User: The target is adenylate kinase from Actinomycetota.

Target sequence: MGRRLLILGPPGAGKGTQATVLCRAIGIPHISTGEMLRDHVARETALGRRAREIMESGDLVPDEIVIGMVEERIGQPDAACGFLLDGFPRTRAQAEALDEVLGDEGLDAVIVVEVAEDELVERILKRGRSDDTEEAVRNRLTVYHSQTAPLIEFYLGRGLVRSVDGVGAIEEVLARIVGVLGA

Starting minibinder: SMTYSEEFLEFARVFSREAGVSPAEAFLKIGGSEKAFNRLMALAESGDGPEELSRLFKELAAEDADEGLMIYQHLHNNYGDEVARLYYLLMNQ

In silico complex, binder last:
């Protein structure tokens, strides 16, 4: 079973929880690229200082900087048997750049956690920030979907997408994820 | 250098300008609400408690670091570098 994985899912889908429990269950690191970027900036690494300077100008961080952070992270011993990427890539261009870095093997699967929008709205309003409204939550989902659709299409074209119903207890959803990965 | 409150007020003004709507309506475009915006604005205008303003903005403007980057990219692509820069500064001070 290949263990070079990407997880996608909208806000409220439980993606973070599922990423954590999946990574513990199969013994691979959870690589949150947003947290990785924040950590590089906070530690003032060379890549972090470059990323901070670019973002402080309002520009997009070049893919090579984020790829450099990913390369460093997946080259560590705990990632030798696989890893779960979360938050990168977010665009088709980033996905293409990642494929170049990963080489012939590439990713083994892209897990897409699916939850109906009305269920996501209910979950977010129930557990979320006290000032959230349905309109605000739906706008957050619109932002997510507008950025993610081309990425999913890219990985669908490569036969890598494994969609999973995200509704249910943590253990039920985890079993579905393991099922789509492990056949 | 600008205080956190001054940066928030500038973010609200610039985002409103670029989005072509009121500041509260602009904040809605990244998943904020008018209620959340009004709380942030009140803290910023009072000048009392930049630490609370910072904490509340980070809580209300993105669920986590990955959503923060997603919103940053969205702001850059749809509303320009200045809005994205101010968002980044507010999320990382």
């Amino acid at each position: 079973m290949g263990r070079r994985l990407l997880i996608l899912g909208p806000p409220g889908a439980g993606k973070g929880t599922q990423a954590t429990v999946l990574c513990r269950a199969i013994g691979i690191p959870h690589i949150s690229t947003g947290e990785m970027l924040r950590d590089h900036v906070a530690r003032e690494t060379a890549l972090g200082r470059r990323a901070r300077e670019i973002m402080e100008s309002g520009d997009l961080v070049p893919d090579e900087i984020v790829i450099g952070m990913v390369e460093e992270r997946i080259g560590q011993p705990d990632a030798a048997c696989g890893f779960l990427l979360d938050g990168f890539p977010r665009t088709r261009a980033q996905a293409e750049a990642l494929d170049e870095v990963l080489g012939d093997e590439g990713l083994d699967a892209v897990i897409v956690v699916e939850v109906a929008e009305d269920e996501l709205v209910e979950r977010i309003l129930k557990r979320g920030r006290s000032d959230d409204t349905e309109e605000a939550v739906r706008n957050r989902l619109t932002v997510y979907h507008s950025q993610t659709a081309p990425l999913i299409e890219f990985y669908l074209g490569r036969g890598l997408v494994r969609s999973v119903d995200g509704v249910g207890a943590i253990e039920e959803v985890l079993a579905r994820i393991v099922g789509v990965l492990g056949a | 250098s600008m205080t956190y409150s001054e940066e928030f007020l500038e973010f609200a003004r610039v985002f409103s300008r670029e989005a072509g709507v009121s500041p509260a309506e602009a904040f809605l475009k990244i998943g904020g609400s008018e209620k959340a915006f009004n709380r942030l604005m009140a803290l910023a205008e009072s000048g009392d408690g930049p630490e609370e303003l910072s904490r509340l903005f980070k809580e209300l403007a993105a669920e986590d670091a990955d959503e923060g980057l997603m919103i940053y990219q969205h702001l850059h692509n749809n509303y320009g570098d200045e809005v994205a820069r101010l968002y980044y500064l507010l999320m990382n001070q």

Reply: Every structure and effect on binding described here comes from computation, not experiment.

User: What does R85L do to the binder?

Reply: This mutant is predicted to bind much more weakly than the start, which remains the baseline. Binder Arg85, in helix 6, rests against target Glu56 and Ser57. Leucine may suit that polar patch poorly, but the mutant cannot be placed reliably, so its contacts are unknown.

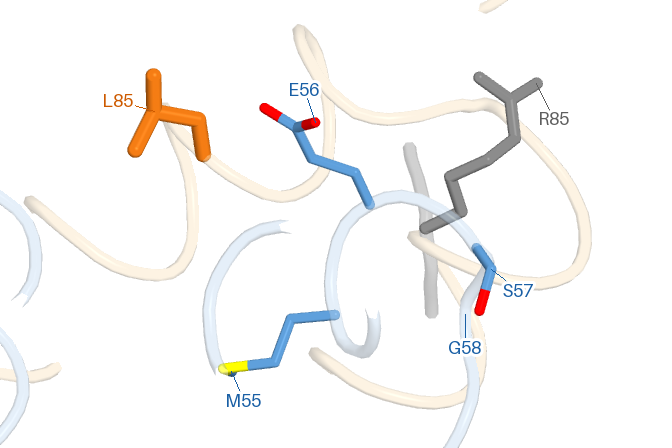
R85L is overlaid on the earlier pose, with the old side chain gray, the new one orange, and target Met55 through Gly58 blue. These views use one predicted model apiece and draw its polar contacts as dashes; the text goes by what most predictions agree on, which may be fewer bonds.

User: What about L28N, D66Q and Y88M together?

Reply: They are expected to reduce affinity sharply. In the baseline, binder Leu28 touches target Glu135 and Ala136, binder Asp66 pairs with target Arg90, and binder Tyr88 covers target Met55 and Glu56. No dependable pose emerges, and no single swap can be blamed.

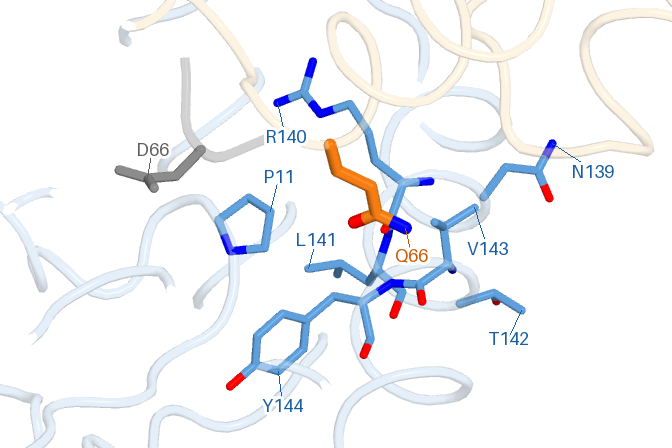
D66Q is overlaid on the earlier pose, with target Pro11 and Asn139 through Tyr144.

User: And D81K?

Reply: The mutant is predicted to bind more tightly and becomes the baseline. Binder Asp81, in helix 6, sits near the likewise negative target Asp59. Lysine keeps the contact with target Gly58 and forms a salt bridge to Asp59, probably turning repulsion into attraction.

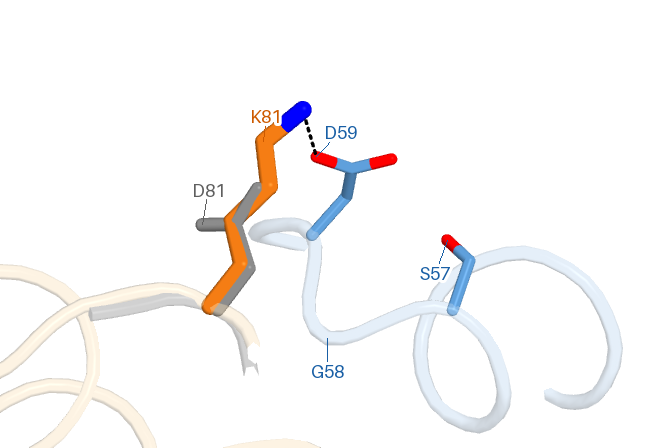
D81K is shown with target Ser57, Gly58 and Asp59.

User: How does G31Y fare?

Reply: Weaker binding is predicted. Binder Gly31 lies in a loop that grazes target Ala136, Asn139 and Arg140, whereas tyrosine brushes only Arg140. Binder Leu28, Ser33 and Arg39 each lose a contact, suggesting that the loop accommodates the ring poorly.

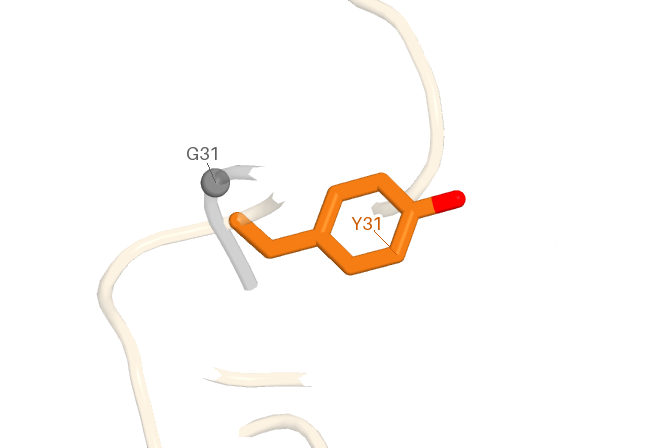
G31Y is shown with the old binder overlaid on the new pose.

User: What happens with D66E, G68E and Q73E?

Reply: These helix 5 swaps are expected to enhance affinity, and all three enter the baseline. Binder Glu66 gives up aspartate's salt bridge to target Arg90, but escapes the like charge of target Asp86 and adds a hydrogen bond to the target's Thr33 backbone. Binder Glu68 pairs with target Arg38, where glycine has no lasting contact. Binder Glu73 still touches target Leu60 and now pairs with Arg90. Charge matching plausibly helps, though the contributions cannot be separated.

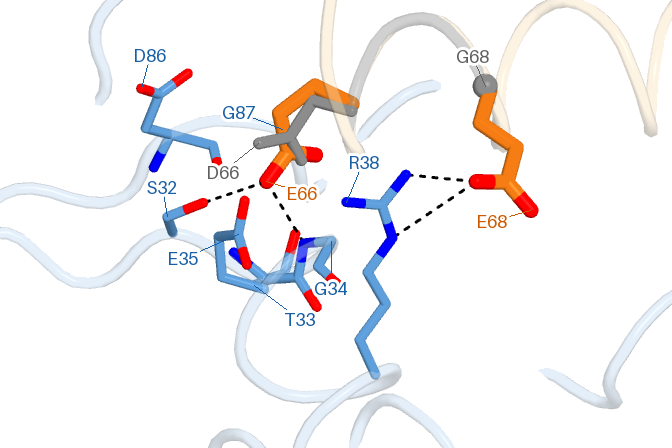
D66E and G68E are shown with target residues including Thr33, Arg38 and Asp86.

User: What does Y88L do?

Reply: It is predicted to bind far more weakly. Binder Tyr88, in helix 6, spans target Met55 and Glu56, while leucine reaches only Met55. Backbone hydrogen bonds from binder helix 4 to target Arg129 also disappear, so the broad ring may help seat the whole binder.

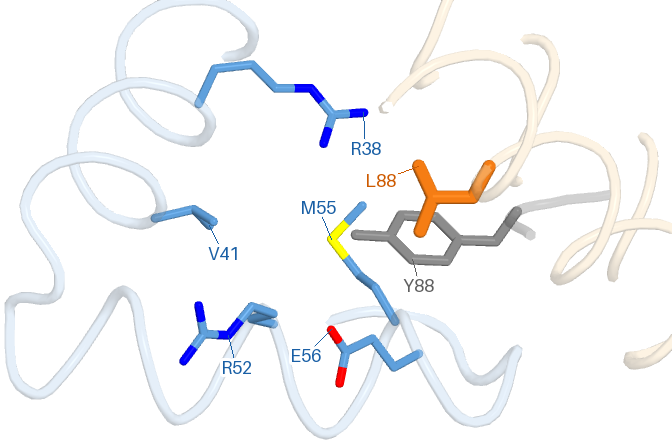
Y88L is shown with target Arg38, Val41, Arg52, Met55 and Glu56.

User: And Y72L?

Reply: Predicted affinity is about the same, and the baseline stays. Binder Tyr72, in helix 5, hydrogen-bonds to the backbone of target Met55, Gly58 and Asp59, whereas leucine merely touches Met55. Binder His74 gains a hydrogen bond to target Gln147, but the contacts do not readily explain this tolerance.

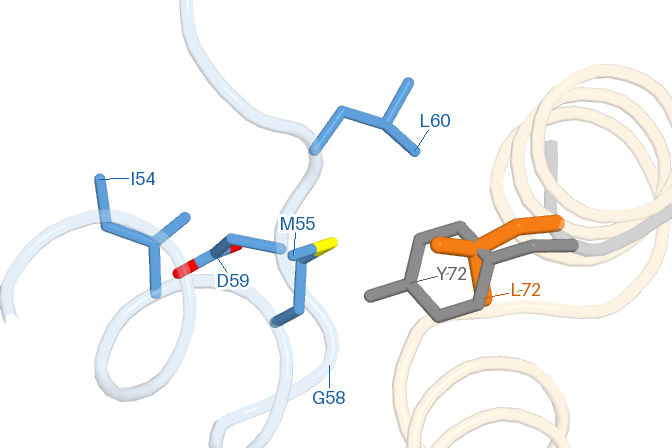
Y72L is shown with target Ile54, Met55, Gly58, Asp59 and Leu60.

User: How about H76L?

Reply: This swap is expected to reduce affinity. Binder His76, in helix 5, lies against target Asp59 and Leu60. Leucine keeps both and adds target Gly58, but binder Tyr72 loses its hydrogen bond to Gly58, and binder Met70 its packing against target Gln147. The cost may therefore be indirect.

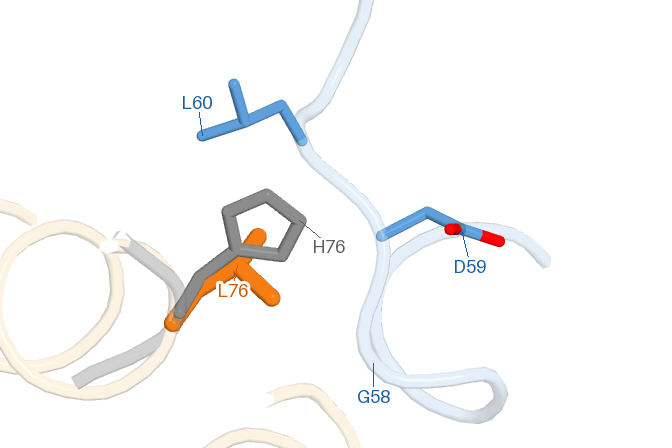
H76L is shown with target Gly58, Asp59 and Leu60.

User: What comes of G31Q?

Reply: Much weaker binding is predicted. In this baseline, the backbone of binder Gly31 hydrogen-bonds to target Arg140. Glutamine only skims target Arg129, the binder shifts, and its Leu28 and Ala36 lose contacts. Together with G31Y, this suggests the loop needs glycine's small size or flexibility.

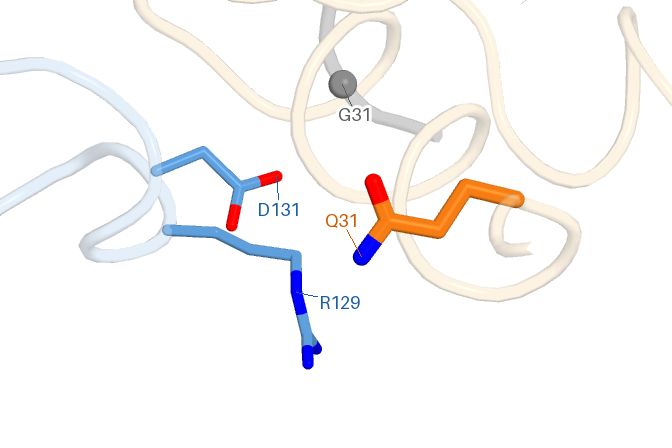
G31Q is shown with target Arg129 and Asp131, the old binder overlaid on the new pose.

User: And A61I?

Reply: Expected affinity is essentially unchanged, so the baseline keeps alanine. Binder Ala61, in helix 4, hardly reaches target Arg129, and isoleucine makes no persistent contact. Binder Glu63 gains a salt bridge to target Arg127 without evident benefit.

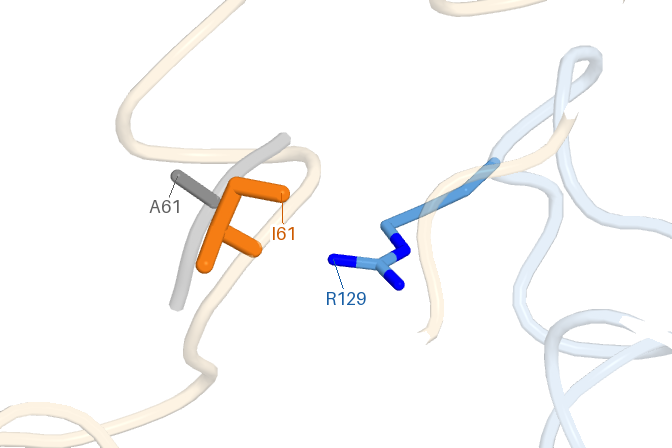
A61I is shown with target Arg129.

User: What about D64L, H76Q and K81N?

Reply: The mutant is predicted to bind much more weakly. Binder loop residue 64 goes from grazing target Arg38 to grazing Pro11 and Arg140, and binder Gln76 keeps histidine's contacts. Binder Asn81 replaces the salt bridge to target Asp59 with a hydrogen bond. Losing that charge pair may contribute, but this combination cannot isolate it.

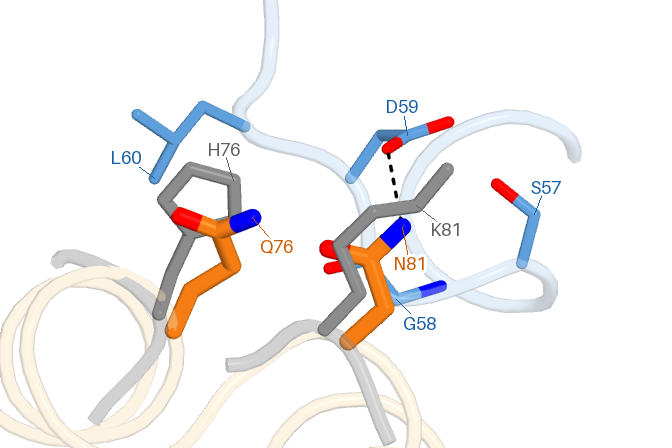
K81N and H76Q are shown with target Ser57 through Leu60.

User: What does G32I do?

Reply: It is expected to enhance affinity and joins the baseline. Like glycine, isoleucine in this binder loop only brushes target Ala136. Binder Leu28 regains its packing against Ala136, while binder Leu60 loses a backbone hydrogen bond to target Arg129. The branched side chain might steady the loop, though the contacts offer little explanation.

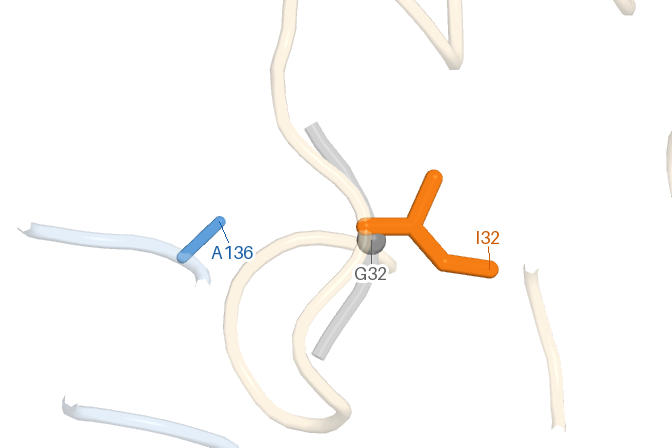
G32I is shown with target Ala136.

User: And I32Q at the same position?

Reply: A large drop in affinity is predicted. Glutamine loses the light touch on target Ala136, the binder shifts, and its Leu28 loses contacts with target Glu135, Ala136 and Asn139. This fits the idea that isoleucine helps position the neighboring structure.

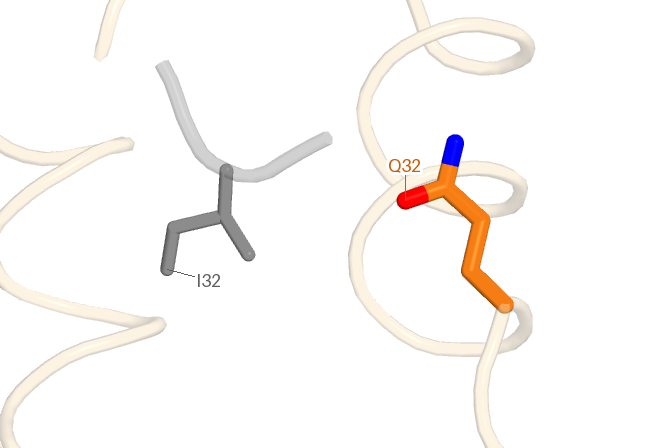
I32Q is shown with the old binder overlaid on the new pose.

User: How does Y88P fare?

Reply: It is predicted to bind more weakly. Like leucine, proline keeps target Met55 but loses Glu56, and binder Tyr72 also lets go of target Gly58. Proline can distort a helix, but shorter reach is a likelier common cause for both swaps.

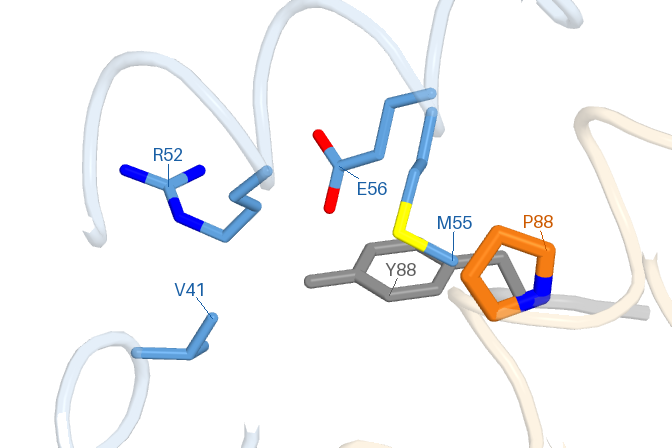
Y88P is shown with target Val41, Arg52, Met55 and Glu56.

User: What happens with K35L, E68R and H74F?

Reply: Together they are expected to reduce affinity. Binder Leu35, in helix 3, keeps target Asp131 but loses lysine's hydrogen bond to the target's Ser130 backbone. Binder Arg68 puts a positive charge beside target Arg38 in place of a salt bridge, while binder Phe74 touches target Val143 as histidine does. Repulsion is a plausible cause, though it is not tested alone.

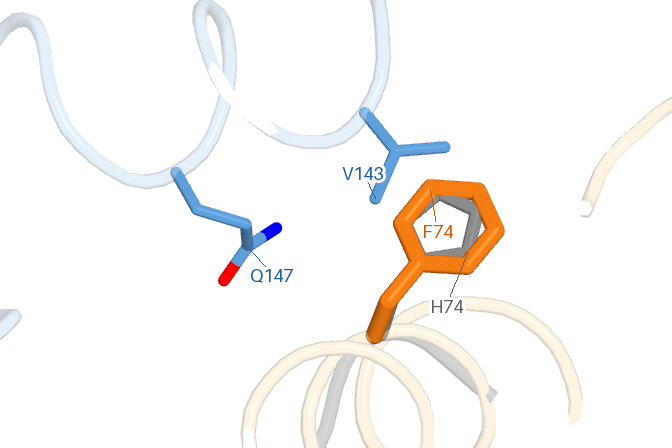
H74F is shown with target Val143 and Gln147.

User: Which design is best overall?

Reply: The baseline carrying G32I, D66E, G68E, Q73E and D81K, which is predicted to bind far more tightly than the start.

Its sequence: SMTYSEEFLEFARVFSREAGVSPAEAFLKIGISEKAFNRLMALAESGDGPEELSRLFKELAAEDAEEELMIYEHLHNNYGKEVARLYYLLMNQ

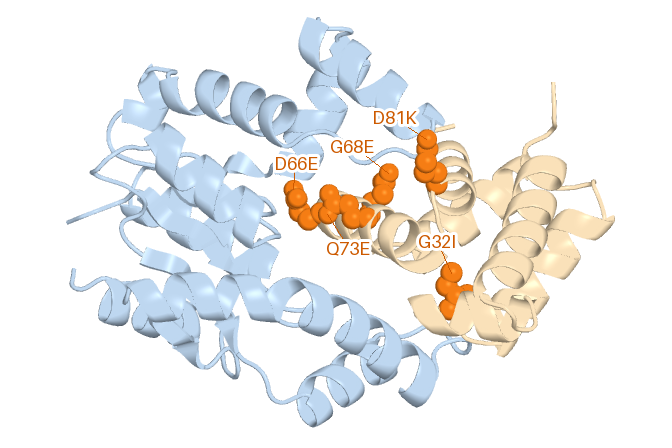
The final complex shows the target in pale blue, the binder in pale orange, and side chains that differ from the start as orange spheres.

User: What does this target want from a binder?

Reply: The predictions favor charges matched to each patch. Binder Lys81 faces target Asp59, and three helix 5 glutamates are favored as a group: Glu68 faces target Arg38, Glu73 faces target Arg90, and Glu66 hydrogen-bonds to target Ser32, Thr33 and Gly34.

They also favor binder His76, a long polar Arg85 and a broad aromatic Tyr88 along target Met55 through Leu60. In the binder's loop, a tiny Gly31 and a branched Ile32 appear to keep its hydrophobic Leu28 against target Glu135 and Ala136. Binder position 61 tolerates isoleucine, and position 72 tolerates leucine despite tyrosine's many contacts.

The predictions argue against like charges facing each other and, on the binder, larger residues at 31, glutamine at 32, leucine at 76 or 85, and shorter side chains at 88.